Side-chain substitutions in a minibinder against a histone-fold protein

The binder covers a largely helical surface, where leucines, isoleucines and aromatic rings are bordered by charged residues and loops. This surface belongs to a eumetazoan transcription factor CBF/NF-Y/archaeal histone domain-containing protein, possibly represented here by a single domain.

Target sequence: MAGNEEVLDEEKQLNENANASIRLTKLPQTRVRNIIKLDHDVTLASSEAVYLITKTTELFVEYFTKEAHKRTVEYKRKTLQRKDLDDAIKTTDHFAFLEDIPLD

Starting binder, with 90 residues and four helices: MSKEERKERALERLRRAKAAIEERLERIPEGSGSEAERRRRSELEEARLLVERLEAFVESSDPEAFAGFMKVVVSLLKEDYDLLVELAES

Predicted structure:
Amino acid sequence: MAGNEEVLDEEKQLNENANASIRLTKLPQTRVRNIIKLDHDVTLASSEAVYLITKTTELFVEYFTKEAHKRTVEYKRKTLQRKDLDDAIKTTDHFAFLEDIPLD
Amino acid sequence: MSKEERKERALERLRRAKAAIEERLERIPEGSGSEAERRRRSELEEARLLVERLEAFVESSDPEAFAGFMKVVVSLLKEDYDLLVELAES
């Protein structure tokens, strides 16, 4: 399994495109690919799949953190805490697809 | 649980959430209403858009791509707080 060299070439190209053209994504696609690589259960995804995962993650995170931040403001805190994330997941039906994930 | 089963379970949950949102939207008239009702409707419409986009992604993804997405989401929620806050503030 030679592995990493082919991945690096495509990730470099994707990162350069994102940086050169007014940030196609805020979340670096290289970081997305690296997170996926940490879990050997997942075969390394194509450049197109990584892009779609990245954009979908941005959409979700922007919505999710906005909802969780409402709880932070309710408790008069300045900092989003893990419990705000946990509370949002437990109380919001459209986040139920996350319920099988242990956040500890 | 297999990657295929995890994908199907997530899709089922997203579809249930979409149906619940749509049912709630039917109870709020499109026309006139209090500012509180208009805001609640707008929030439900944003939630519906999110769920529809997630459902489309999950339906079109093979189980491997879905597993990758979930790993990224879990990583951000558990470990990469600085990046998560940066994305939220944009």
């Amino acid at each position: 399994m030679a592995g990493n060299e082919e991945v690096l070439d495509e990730e470099k190209q994707l990162n350069e495109n994102a940086n050169a053209s007014i940030r196609l994504t805020k979340l670096p696609q290289t970081r997305v690919r690296n997170i996926i690589k940490l879990d050997h259960d997942v075969t390394l995804a194509s450049s197109e799949a990584v892009y779609l995962i990245t954009k979908t993650t941005e959409l979700f995170v922007e919505y999710f953190t906005k909802e969780a931040h409402k709880r932070t403001v309710e408790y008069k805190r300045k900092t989003l805490q893990r419990k705000d994330l946990d509370d949002a997941i437990k109380t919001t039906d459209h986040f139920a697809f996350l319920e099988d994930i242990p956040l500890d | 649980m297999s990657k295929e089963e995890r994908k199907e379970r997530a899709l089922e949950r997203l579809r249930r959430a979409k149906a619940a949102i749509e049912e709630r939207l039917e109870r709020i008239p499109e026309g006139s209403g209090s500012e509180a009702e208009r805001r609640r409707r707008s929030e439900l419409e944003e939630a519906r858009l999110l769920v529809e986009r997630l459902e489309a992604f999950v339906e079109s993804s093979d189980p491997e791509a879905f597993a990758g997405f979930m790993k990224v989401v879990v990583s951000l929620l558990k470990e990469d707080y600085d990046l998560l806050v940066e994305l939220a503030e944009s």

All structures and binding effects described here are computed, and none is measured. Each mutant carries one binder substitution and is compared with the reference, the best design up to that point.

1. Mutant L50M comes out higher in predicted affinity. On binder helix 2, the leucine rests against target L59 and Y63, and methionine keeps both while adding target F60. Its longer, flexible chain probably reaches further into this hydrophobic patch. The mutant becomes the reference.

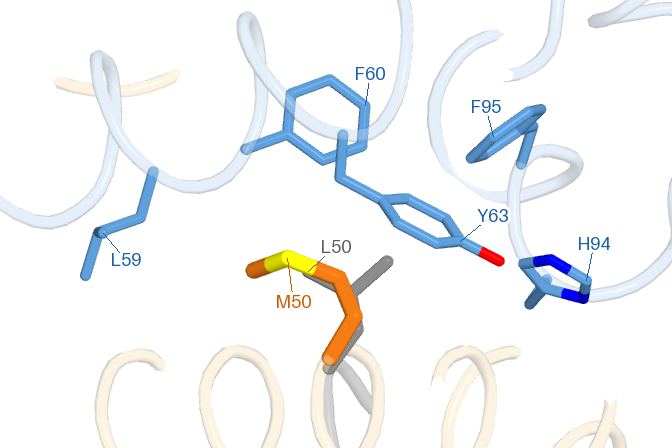
L50M beside target L59, F60 and Y63, with the old side chain in gray, the new one in orange and target residues in blue. Throughout, dashed lines are the polar contacts of just the one model drawn; only those that persist from model to model count as bonds in the text.

2. The computed verdict on L77Q is worse binding. The helix 3 leucine lies against target F64, whereas glutamine leaves that ring and only grazes target R31. Neighbouring binder K78 also loses hydrogen bonds to target R82 and L103. A polar amide seems a poor replacement for leucine against an aromatic ring, and L77 stays.

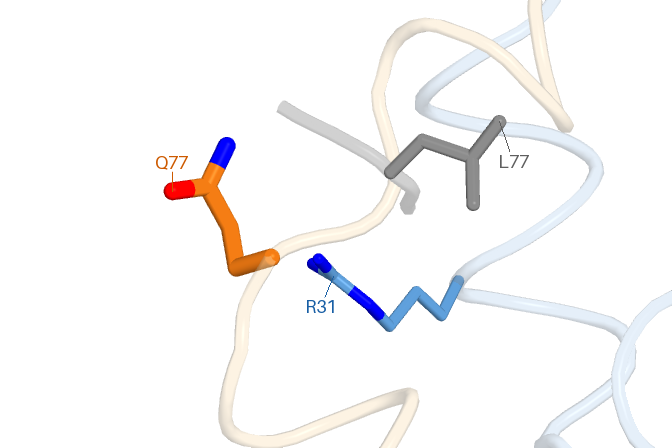
L77Q and target R31, with the old binder laid onto the new pose.

3. Predicted binding under L83V is improved. On helix 4, both leucine and valine only brush target L27 and R31, so the local contacts do not explain the gain. Elsewhere, binder V73 now meets target T57 and binder L77 meets target L103, perhaps because the smaller residue lets the helices settle differently. L83V joins L50M in the reference.

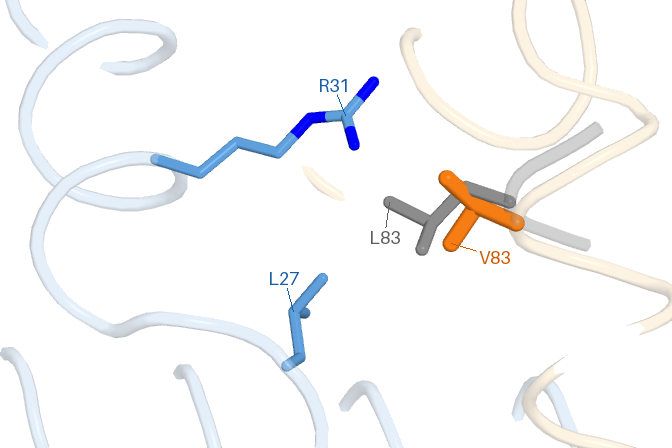
L83V with target L27 and R31.

4. D82E leaves modelled binding about as it is. Neither acid makes a lasting target contact from this helix 4 position. The salt bridge from binder K71 to target D39 disappears, as does the contact of binder V73 with target T57, suggesting that neither is decisive alone. The reference keeps D82.

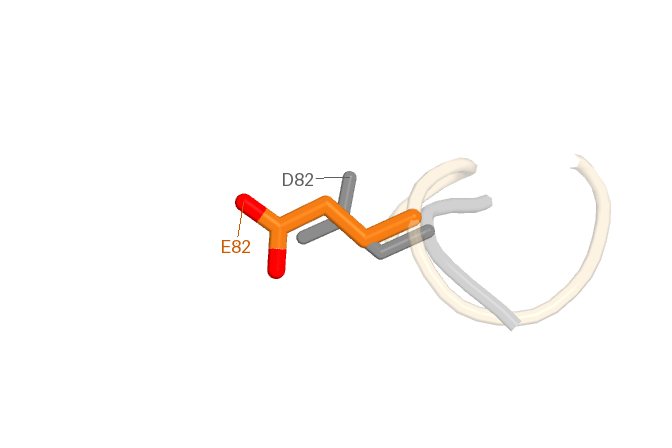
D82E, with no target residue close enough to be drawn.

5. Mutant L54F comes out far lower in predicted affinity. The helix 2 leucine touches target F60 and F97, but phenylalanine retains only F60, and binder M50 loses its own contact with that ring. Although still hydrophobic, the rigid phenyl group probably fits this space poorly.

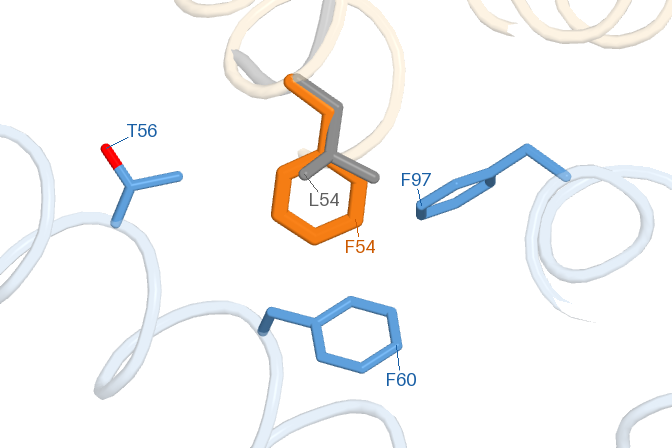
L54F among target T56, F60 and F97.

6. For M50I, the computed verdict is worse binding. Isoleucine keeps target L59 and Y63 but gives up F60, returning to the partners of the original leucine. This supports the idea that methionine's unbranched reach is useful here.

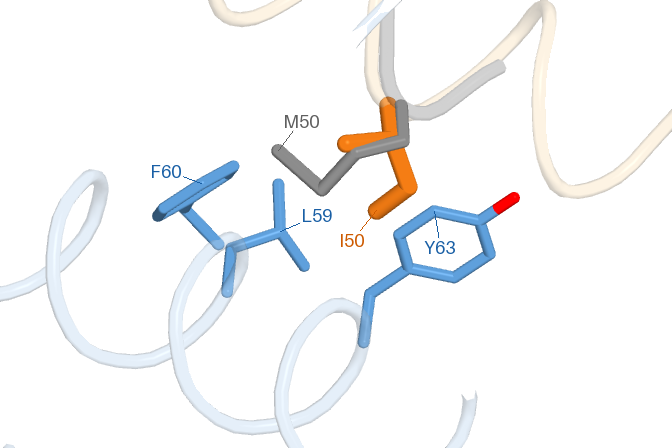
M50I with target L59, F60 and Y63.

7. Predicted binding under D80R is roughly preserved. The aspartate, in the loop between binder helices 3 and 4, forms a salt bridge with target R31, while arginine finds no stable partner. Since even charge reversal is tolerated, the bridge appears dispensable. With nothing gained, D80 stays.

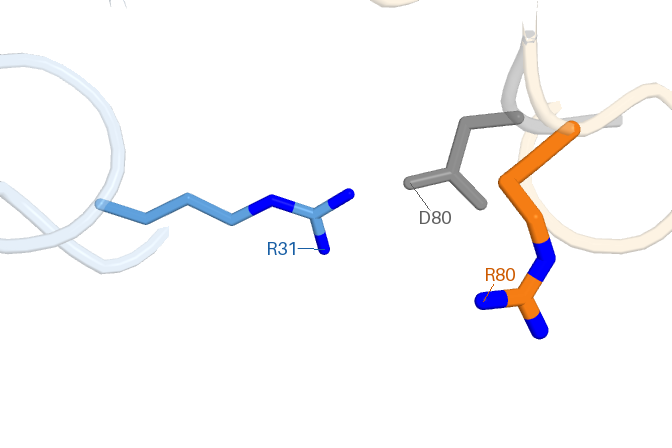
D80R with target R31.

8. M50W is predicted to weaken binding greatly. Tryptophan touches target L59, F60 and Y63 just as methionine does, so the partners alone do not explain the drop. Reaching F60 is apparently not enough, and the bulky indole may crowd the patch.

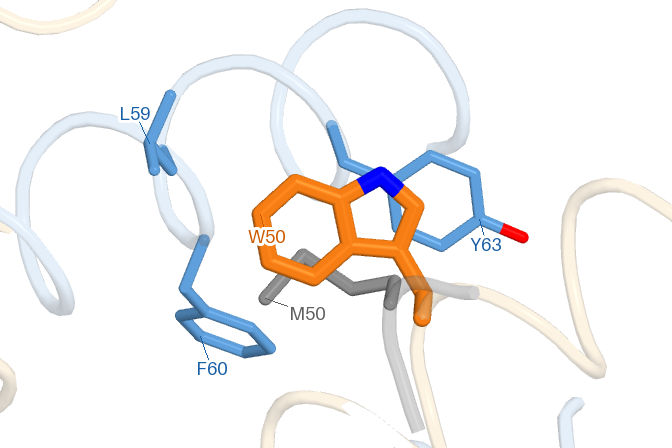
M50W beside target L59, F60 and Y63.

9. Mutant F57I shows a large fall in predicted affinity. From helix 2, phenylalanine spreads across target L52, I53 and T56, whereas isoleucine reaches only T56. The smaller, branched chain probably cannot cover the surface that the flat ring does.

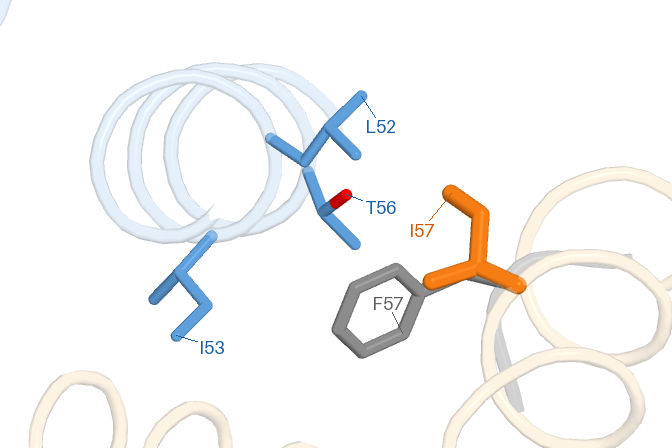
F57I with target L52, I53 and T56.

10. The computed verdict on L54H is far worse binding. Like phenylalanine, histidine keeps target F60 and loses target F97. Rings of quite different polarity give the same result, which points to leucine's shape as the likely requirement.

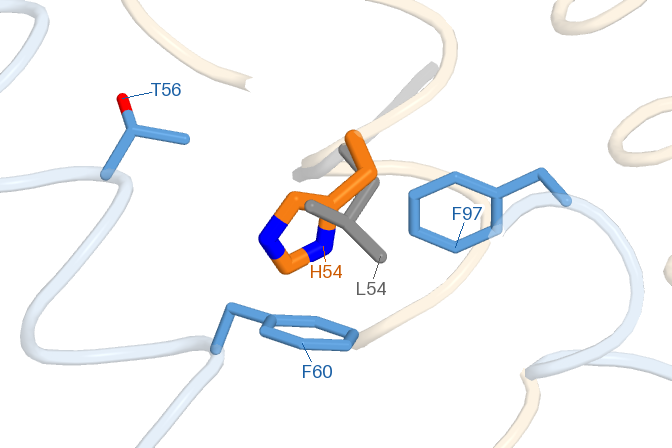
L54H among target T56, F60 and F97.

11. Predicted binding under D80I is severely impaired. The mutant cannot be placed reliably on the target, so what replaces the salt bridge to target R31 is unknown. Arginine loses that bridge without evident cost, so the trouble may instead be a hydrophobic, β-branched residue disturbing the binder's loop.

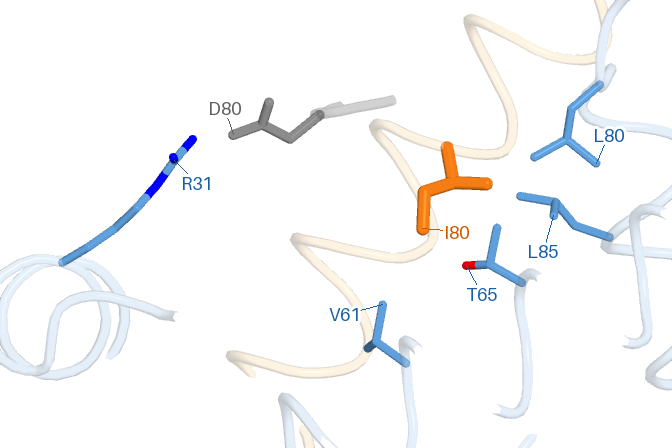
D80I laid onto the earlier design's pose, with target R31, V61, T65, L80 and L85.

12. A17K greatly weakens modelled binding. On helix 1, both alanine and lysine touch target D93 and H94, but in the mutant binder V51 loses target H94 and binder L76 loses target L27. Lysine forms no salt bridge with the nearby acid, and its length may push apart surfaces that alanine allows to meet.

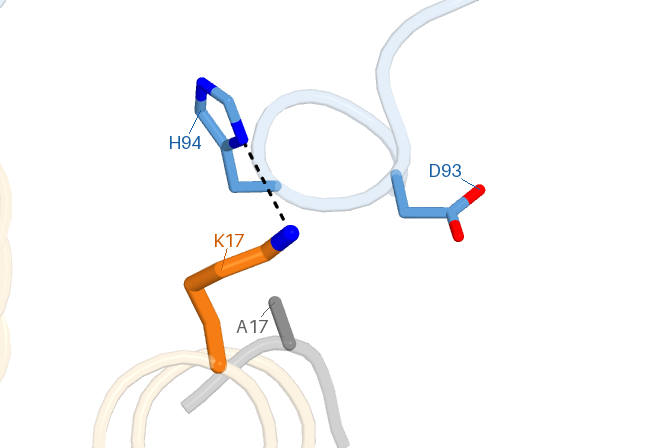
A17K beside target D93 and H94.

13. Mutant L76N comes out far lower in predicted affinity. Asparagine keeps the leucine's contact with target L27, but along the same helix 3, binder E64 loses target V42 and T43, and binder V72 loses target I36. A short polar group in this nonpolar setting may unseat the helix.

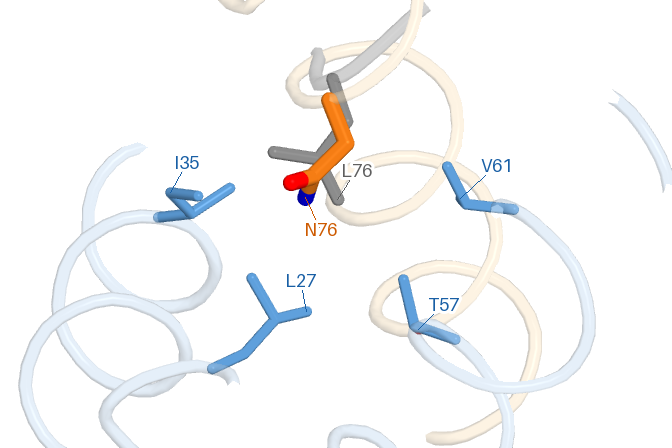
L76N with target L27, I35, T57 and V61.

14. For F57N, the computed verdict is much worse binding. Asparagine still touches target L52 and T56 and even hydrogen-bonds to T56, but it loses target I53, while binder M50 slips off target F60. The new bond apparently cannot repay the loss of a broad hydrophobic ring.

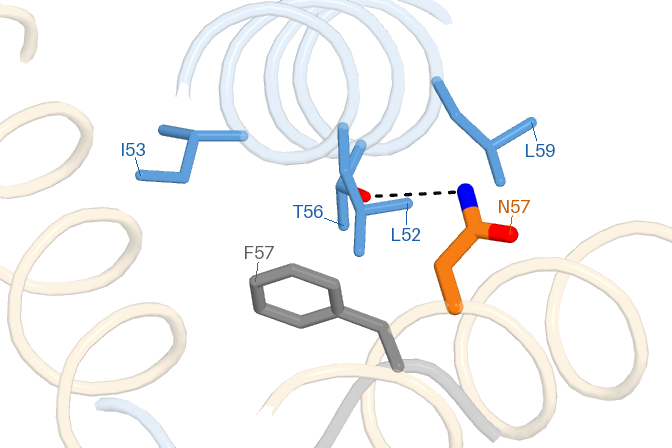
F57N with target L52, I53, T56 and L59.

15. Predicted binding under L76K is strongly impaired. Lysine trades target L27 for T57 and V61, and binder K78 loses its backbone hydrogen bond to target R82. A new salt bridge from binder R13 to target E99 does not compensate. Together with L76N, this suggests that the position needs a nonpolar side chain.

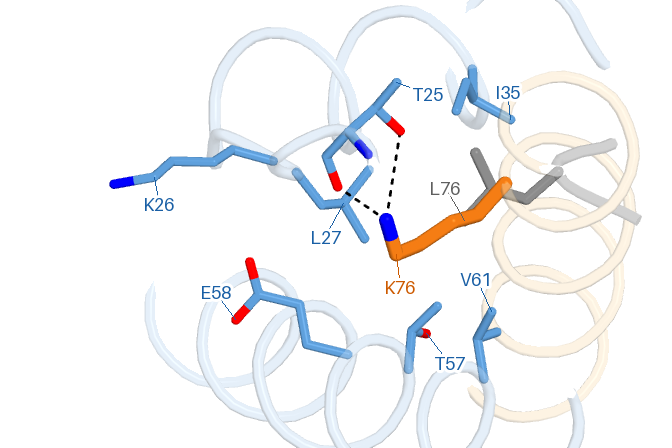
L76K among target residues including L27, T57 and V61.

16. A88E is expected to weaken binding sharply. The helix 4 alanine sits against target T65 and K66, while glutamate touches target H69 instead. Binder L87 loses target V61 and binder S90 loses target K26, suggesting that the larger, charged residue displaces the end of the binder.

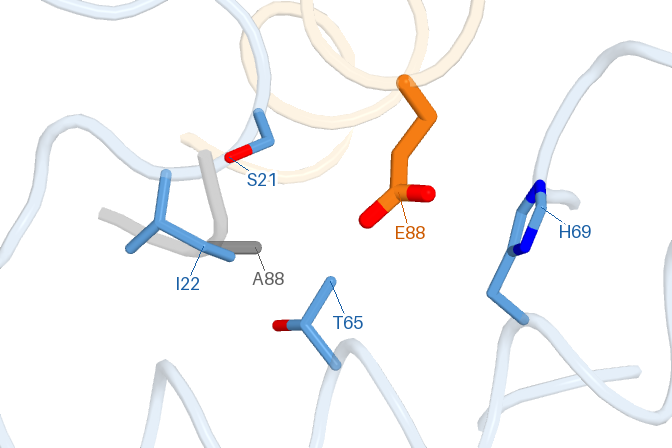
A88E with target S21, I22, T65 and H69, the old binder laid onto the new pose.

17. Mutant E79D comes out higher in predicted affinity. At the end of helix 3, glutamate only skims target R82, and the shorter aspartate has no persistent target contact. The contacts do not explain this gain. E79D is carried into the reference.

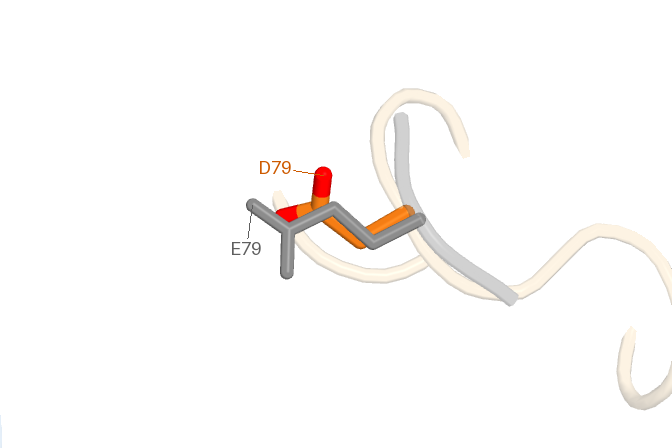
E79D, with no target residue near enough to be drawn.

18. The computed verdict on K78Y is worse binding. The helix 3 lysine touches target L103 and hydrogen-bonds through its backbone to target R82. Tyrosine lies against target R82, L85 and L103 and bonds to target D86 instead. Meanwhile, binder Y81 loses target Q81 and L85 and its bond to the R82 backbone, so the tyrosines may compete for the same surface. K78 stays.

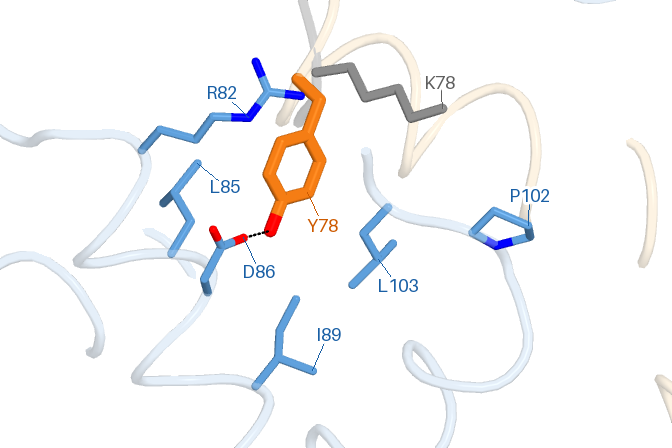
K78Y among target residues including R82, L85, D86 and L103.

The best design overall is L50M/E79D/L83V, which is predicted to bind far better than the starting binder and has a confidently modelled interface.

Final sequence: MSKEERKERALERLRRAKAAIEERLERIPEGSGSEAERRRRSELEEARLMVERLEAFVESSDPEAFAGFMKVVVSLLKDDYDVLVELAES

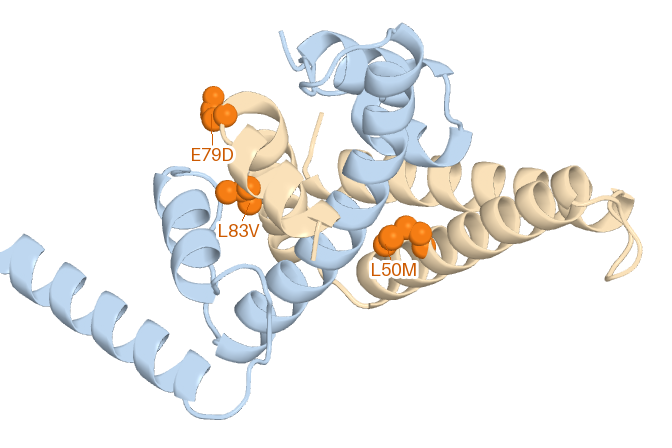
The whole final complex, with the target in pale blue, the binder in pale orange and the L50M/E79D/L83V side chains as orange spheres.

Against this target, the predictions favor closely fitted hydrophobic side chains on binder helices 2 and 3. On helix 2, they prefer flexible methionine at 50 against target L59, F60 and Y63, leucine at 54 against target F60 and F97, and phenylalanine at 57 across target L52, I53 and T56. On helix 3, they prefer leucines at 76 and 77, facing target L27 and F64 respectively. Around this core, they favor alanine at binder positions 17 and 88, lysine at 78 beside binder Y81 and, for less clear reasons, the shorter aspartate at 79 and valine at 83.

The predictions argue against branched or very bulky residues at binder position 50, rings at 54, smaller residues at 57, polar groups at 76 or 77, long charged chains at 17 or 88, and tyrosine at 78. Binder position 80 tolerates either charge tested, but not isoleucine. Throughout, they favor preserving the existing fit over adding a hydrogen bond or salt bridge at its expense.